Interviewer: What surface does the binder cover on this target, holo-ACP synthase from Micrococcales?

Designer: Several helices and a neighbouring loop, with hydrophobic side chains bordered by charged ones. All structures here are predictions, and effects on binding are judged by computation rather than measured.

Interviewer: The target sequence is: MILRNGVDIVDLTDLQRRMDRSQNDLLAAFLTKAEQDYVNGRVDRAGTRWAAKEATMKSLGLGLDVIGPHDVEVVDNGGAPGLILHGGAIRRARELNLTIWTLSLSHTPQFAIASVVAFGESHA

The starting minibinder is: NPNSADGPGWKDNLMDSLTKKREEVTEAAGGDLEKMRAGFRKAKEELLEEYKDNPRALSIIDDYFEFIDKAIERAMQ

Here is the predicted structure of the unmutated complex.
């Protein structure tokens, strides 16, 4: 049995400055199209997605691939957030035998936080 | 110049280049964290030169490579 976790906090004032500096074009570099549609330019929603990507990467650690921000996708399942892993992230999850993923998100006006827990069976 | 602010495809080109550079540096480094760090520094410099006349692109490049560098720094602890 293997258990991995990650947590990350995003400063929303800082993220808003980065978004303003690029006229929100930054979001395309970090968010999938579906995430961009959900976020709709809101810094609190962008911040939770950003924090989730960072938290997920911390839980996976660095393997042979550097995981890109599009490799971790936050989905909205009618209230409870979820994760879809792609590319380097799903390859790393397979290396670690992590099969169950949980995600929790929260924010204040100043910060967004994401908490990730992943579970699976270790190889013999 | 398709990468200038006047170029109609510069956003798509930049997104493709960010992914391509990340994959190329990762493959060349073969798991060596110092090679990853050096390779990403070089890739960033190349993209900053390529997009030097596009301030929005320059801002995105800076933030993207900062994100990557944080991941490498965590692995090096």
């Amino acid at each position: 049995m293997i258990l991995r976790n990650g947590v990350d906090i995003v400063d929303l004032t800082d993220l808003q400055r980065r978004m303003d500096r690029s006229q929100n074009d930054l979001l395309a570099a970090f968010l999938t199209k579906a995430e961009q549609d959900y976020v709709n330019g809101r810094v609190d929603r962008a911040g939770t997605r950003w924090a989730a990507k960072e938290a997920t990467m911390k839980s996976l650690g660095l393997g042979l691939d550097v995981i890109g921000p599009h490799d971790v996708e936050v989905v909205d399942n009618g209230g409870a957030p979820g994760l879809i892993l792609h590319g380097g992230a799903i390859r790393r999850a397979r290396e670690l035998n992590l099969t169950i993923w949980t995600l929790s998100l929260s924010h204040t006006p100043q910060f967004a936080i994401a908490s990730v827990v992943a579970f699976g069976e270790s190889h013999a | 110049n398709p990468n200038s602010a006047d170029g109609p495809g510069w956003k798509d080109n930049l997104m493709d280049s960010l992914t391509k550079k990340r994959e190329e540096v990762t493959e060349a480094a073969g798991g060596d964290l110092e090679k990853m760090r050096a390779g990403f520094r070089k890739a960033k410099e190349e993209l900053l030169e390529e997009y030097k006349d596009n301030p929005r692109a320059l801002s995105i490049i800076d933030d993207y490579f900062e994100f990557i560098d944080k991941a490498i720094e965590r692995a090096m602890q």

Each mutant is compared with the template, the best design so far. What about R56K with D63T?

Designer: Binder R56 lies against target S22 and Q23 and pairs with D25. Binder D63 touches L26 and forms salt bridges with R18 and R21. The mutant is predicted to be harmful. K56 keeps its partners, while T63 hydrogen-bonds to R18 and touches L26, F30 and W50. Losing the negative charge beside the arginines probably costs most.

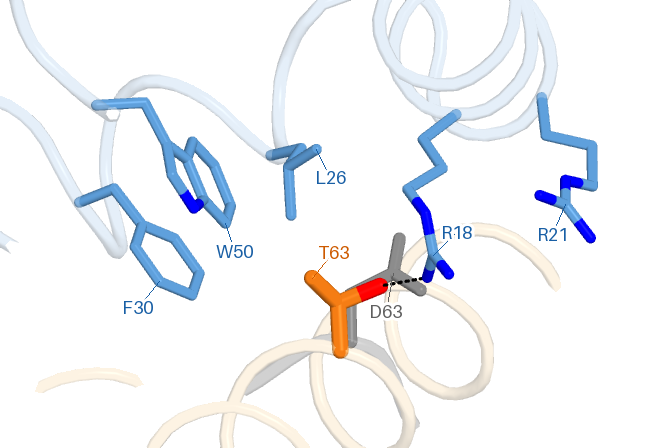
D63T is shown with target R18, R21 and L26, the old side chain in gray, the new in orange and the target in blue. The close-ups each come from a single predicted structure, whose polar contacts are dashed; the text counts only contacts that most of the models share.

Interviewer: And L58R with I72V?

Designer: Both sit in the binder's third helix, without steady target contact. This pair is predicted to be helpful and becomes the template. Neither new residue makes steady contact either, so the interface doesn't explain the gain.

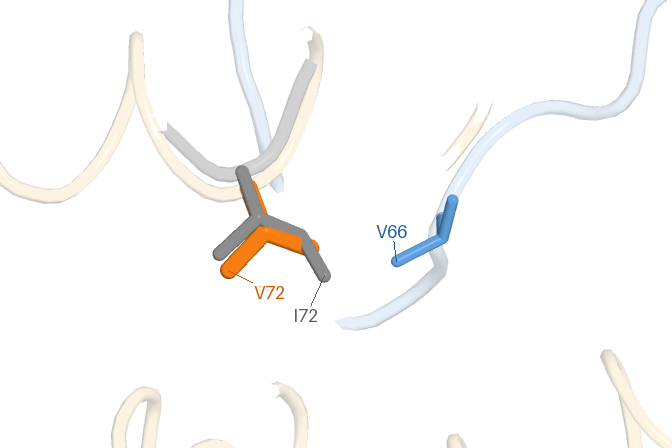
I72V is shown with target V66.

Interviewer: What do M36N and R74Y do?

Designer: M36, in the second helix, rests on target V66, while R74 pairs with target E54 and touches K58. They are predicted to be harmless, with no gain, so the template stays. N36 only grazes V66, but Y74 hydrogen-bonds to E54 and lies against M57 and K58, which may compensate.

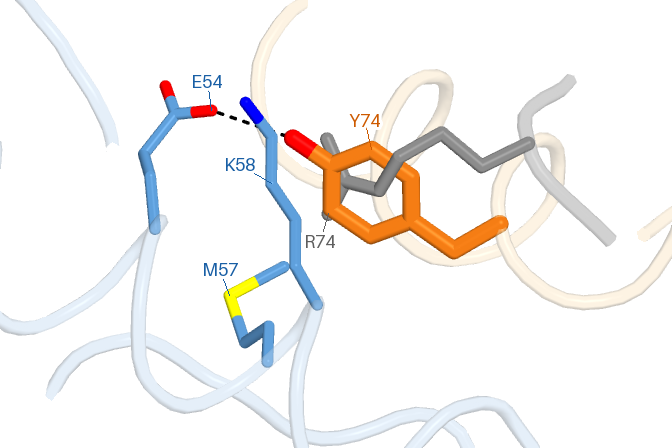
R74Y is shown with target E54, M57 and K58.

Interviewer: Suppose we take M36L with S59A?

Designer: M36 covers target V66, and S59 hydrogen-bonds to target R21. The prediction is neutral, leaving the template in place. Leucine still covers V66 and alanine hardly reaches R21, suggesting that the serine's bond is dispensable.

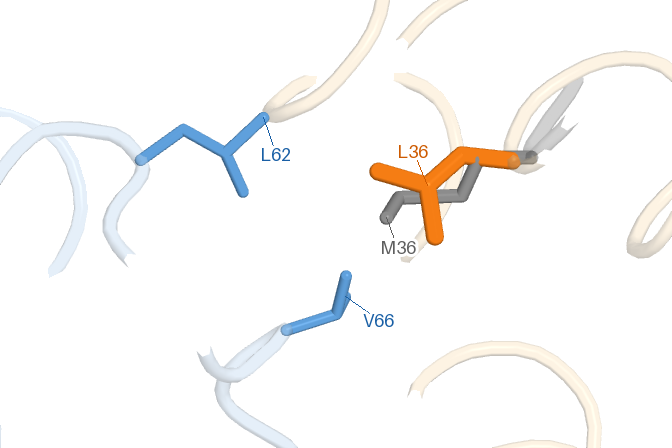
M36L is shown with target L62 and V66.

Interviewer: How about R22E with D63E?

Designer: Binder R22, in the first helix, hydrogen-bonds to the target's V66 backbone and lies against G68. D63 pairs with target R18 and R21. The mutant is predicted to be very harmful, and no reliable binding arrangement emerges. Reversing a charge near target D71 could cause repulsion, though the longer acid at 63 may also fit poorly.

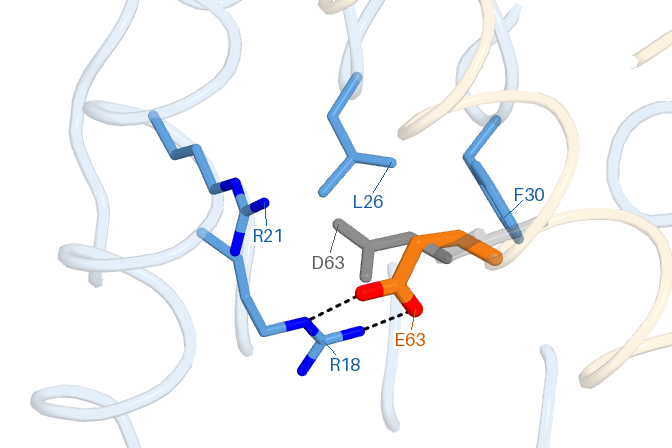
D63E is shown with target R18, R21, L26 and F30.

Interviewer: And W10Y with E66R?

Designer: W10 just brushes target D25, and E66 forms a salt bridge with target R18. These changes are predicted to be harmless but aren't kept. Y10 hydrogen-bonds to D25, perhaps offsetting the positive charge that R66 puts beside R18.

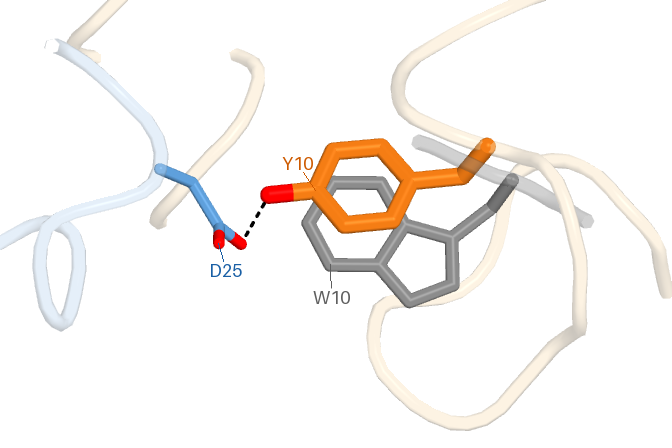
W10Y is shown with target D25.

Interviewer: What happens with E66Q and R74N?

Designer: The old residues pair with target R18 and E54, respectively. Together the changes are predicted to be harmful. Q66 hydrogen-bonds to R18, and N74 retains only its contact with K58. Giving up both salt bridges may be too much, although other changes at each position are tolerated.

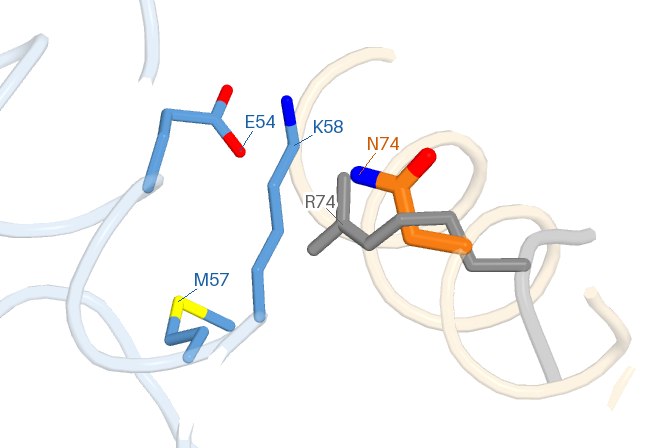
R74N is shown with target E54, M57 and K58.

Interviewer: What about K11L and M15V, in the first helix?

Designer: K11 forms a salt bridge with target D25, and M15 rests on target A28 and A29. The prediction calls this mutant helpful, making it the template. L11 lies against D25 and A28, V15 touches A28, and binder W10 settles against D25. Compact hydrophobic residues may suit this alanine-lined surface, though neither change can claim the credit alone.

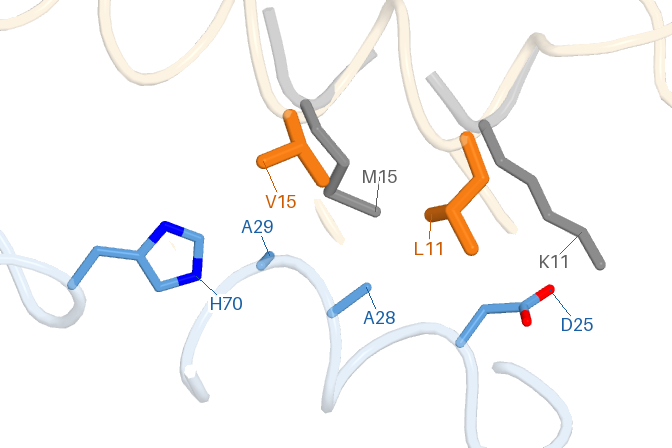
M15V and K11L are shown with target D25, A28 and A29.

Interviewer: And R22L with L33I?

Designer: R22 now bonds to the target's V66 backbone, touches I67 and G68, and pairs with D71. L33 rests on target L62. This combination is predicted to be severely harmful. The binder relocates, putting L22 by target N5 and I33 by M1. Leucine cannot make arginine's polar bonds, which may anchor the original placement.

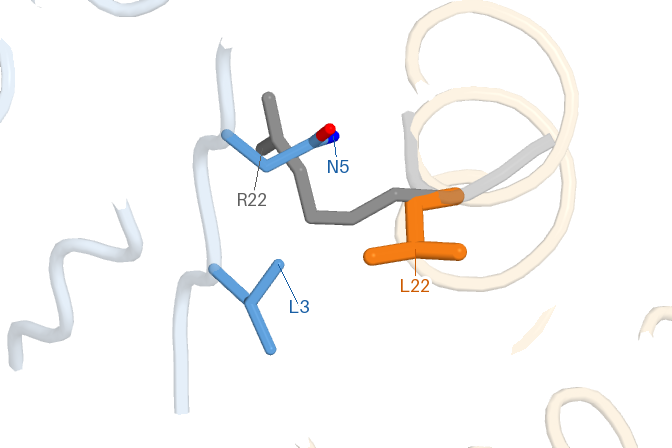
R22L is shown with target L3 and N5, the old binder overlaid on the new pose.

Interviewer: How do E66D and F67W fare?

Designer: E66 pairs with target R18, and F67 nestles among target F30, W50, E54, M57 and P69. They are predicted to be harmless, and the template stands. W67 also reaches I67 and G68 and hydrogen-bonds to E54, while the shorter D66 loses R18. The pocket seems to accept a larger ring, with gain and loss perhaps cancelling.

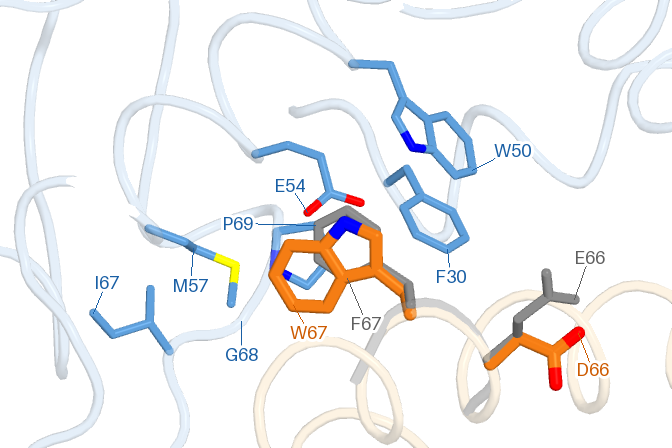
F67W and E66D are shown with target F30, W50, E54, M57 and P69.

Interviewer: What of D63H with A75L?

Designer: D63 pairs with target R18 and R21, and A75 touches target L62. A large, harmful effect is predicted. H63 still touches R18 and L26 but forms no salt bridges, L75 stays on L62, and the binder shifts. The missing charge is a likely cause, though added bulk at 75 may contribute.

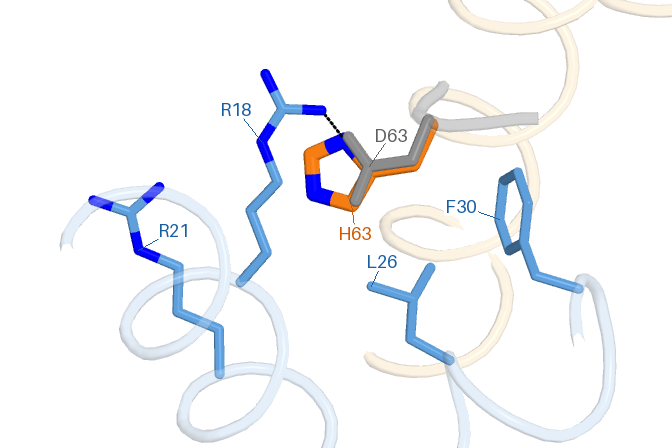
D63H is shown with target R18, R21, L26 and F30.

Interviewer: And T26S with S59A?

Designer: T26 sits against the target loop at D65 and V66, and S59 bonds to target R21. The mutant is predicted to be harmless, without displacing the template. S26 hydrogen-bonds to the V66 backbone but leaves D65, while A59 rests on R21. Small residues apparently fit both places.

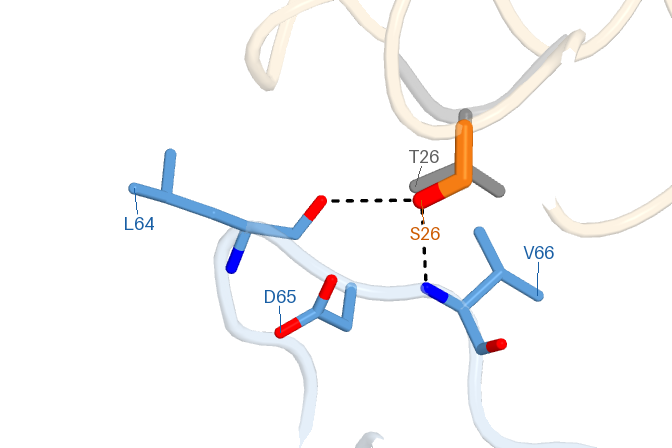
T26S is shown with target L64, D65 and V66.

Interviewer: What about T26N with I68L?

Designer: T26 touches target D65 and V66, and I68 also touches V66. Predicted to be helpful, this pair becomes the template. N26 bonds to the V66 backbone while staying against D65, L68 still covers V66, and binder M36 gains contact with D65. The amide may hold the loop better, but the leucine could share the credit.

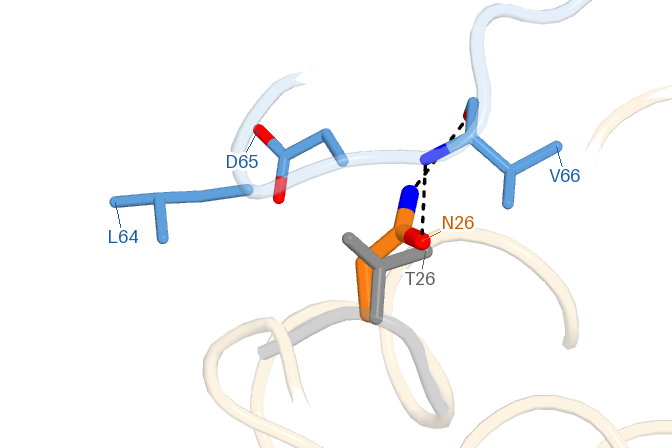
T26N is shown with target L64, D65 and V66.

Interviewer: And R22L alongside E66Q?

Designer: R22 grips the target's V66 backbone and D71, while E66 pairs with target R18. The result is predicted to be very harmful. The binder moves elsewhere, with L22 on target L3 and N5 and Q66 lacking a steady partner. Both R22L mutants relocate, which points to the lost arginine.

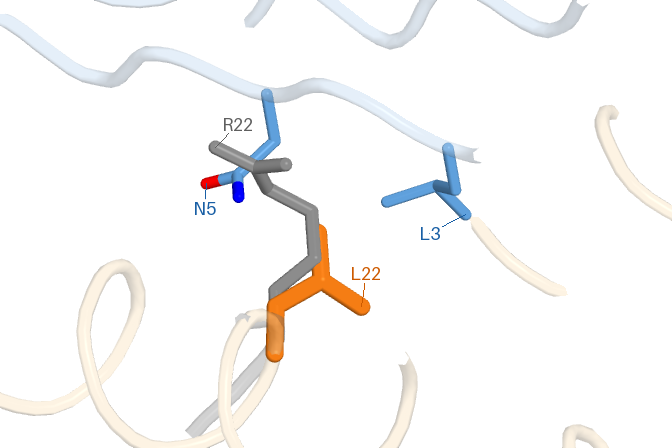
R22L is shown with target L3 and N5, the old binder superimposed on the new pose.

Interviewer: What do A71Q and R74D bring?

Designer: A71 scarcely reaches target L62 and V66, while R74 pairs with target E54 and touches K58. They are predicted to be harmless and aren't carried forward. Q71 lies against M57, V66 and I67 and bonds to the I67 backbone, possibly making up for D74, which only grazes K58.

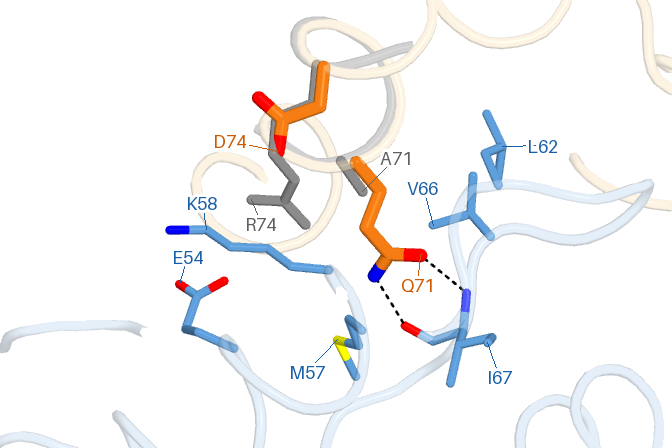
A71Q and R74D are shown with target E54, M57, K58, V66 and I67.

Interviewer: How about L33I with L68V?

Designer: L33 is now only in faint contact with target L62, and L68 covers target V66. No real difference is predicted, so the template holds. The new residues keep those contacts, suggesting some freedom in hydrophobic shape. That also makes L33I an unlikely cause of the earlier relocation.

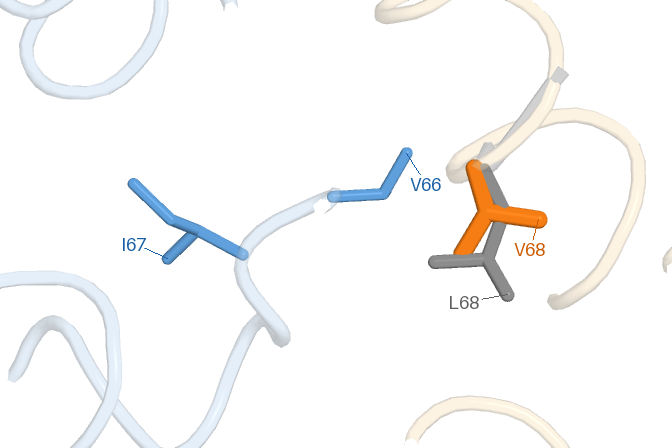
L68V is shown with target V66 and I67.

Interviewer: And L11M with R22K?

Designer: L11 rests on target D25 and A28, and R22 holds the target loop and D71. This mutant is predicted to be strongly harmful. M11 keeps its contacts and K22 still pairs with D71, but the V66 backbone bond and I67 contact disappear. Charge alone seems insufficient, and arginine's broad, hydrogen-bonding tip probably matters.

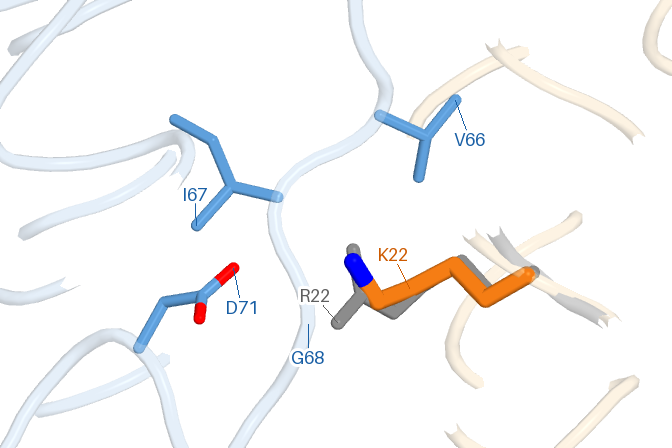
R22K is shown with target V66, I67, G68 and D71.

Interviewer: What about L33P with Y64N?

Designer: L33 skims target L62, while Y64 lies against target F30 and P69. The pair is predicted to be very harmful. The binder docks differently, with P33 on target L3 and N64 by V7 and S115. Proline may disrupt the second helix, and asparagine removes an aromatic contact, so either could be responsible.

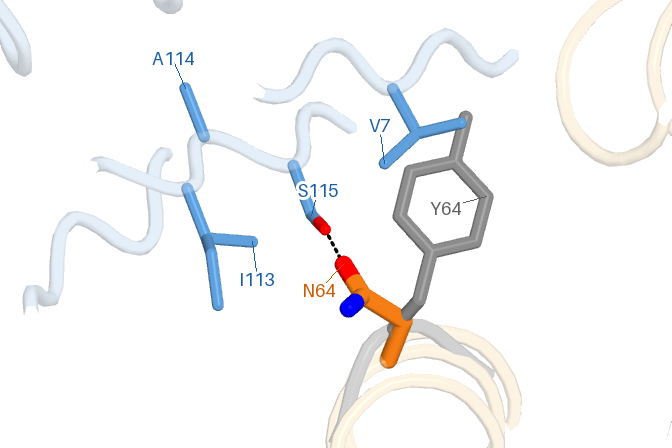
Y64N is shown with target V7 and S115, the old binder overlaid on the new pose.

Interviewer: Which design is best overall?

Designer: The one carrying K11L, M15V, T26N, L58R, I68L and I72V. It has a confidently modelled interface and is predicted to be far better than the start.

Its sequence is: NPNSADGPGWLDNLVDSLTKKREEVNEAAGGDLEKMRAGFRKAKEELLEEYKDNPRARSIIDDYFEFLDKAVERAMQ

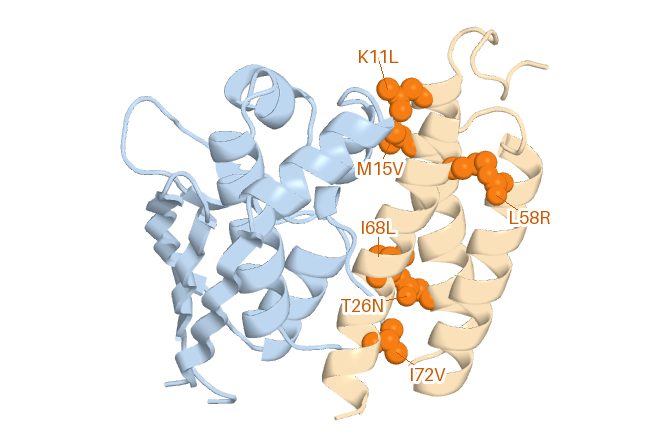
The final complex has the target in pale blue, the binder in pale orange and the changed side chains as orange spheres.

Interviewer: So what does this target want from a binder?

Designer: The predictions favor arginine at binder position 22, holding the target's V66 backbone and D71, and aspartate at 63, facing target R18 and R21. They favor aromatic residues at 64 and 67 over target F30 and P69, and hydrophobic ones at 40 and 68 around target V66. Compact hydrophobics at 11 and 15 suit the surface near target A28, and asparagine at 26 suits the loop. Positions 36, 59, 66 and 74 look more forgiving. Since the changes come in pairs, individual roles are inferred, but the predictions argue against replacing R22 or D63, neutralizing 66 and 74 together, or combining a helix proline with loss of Y64.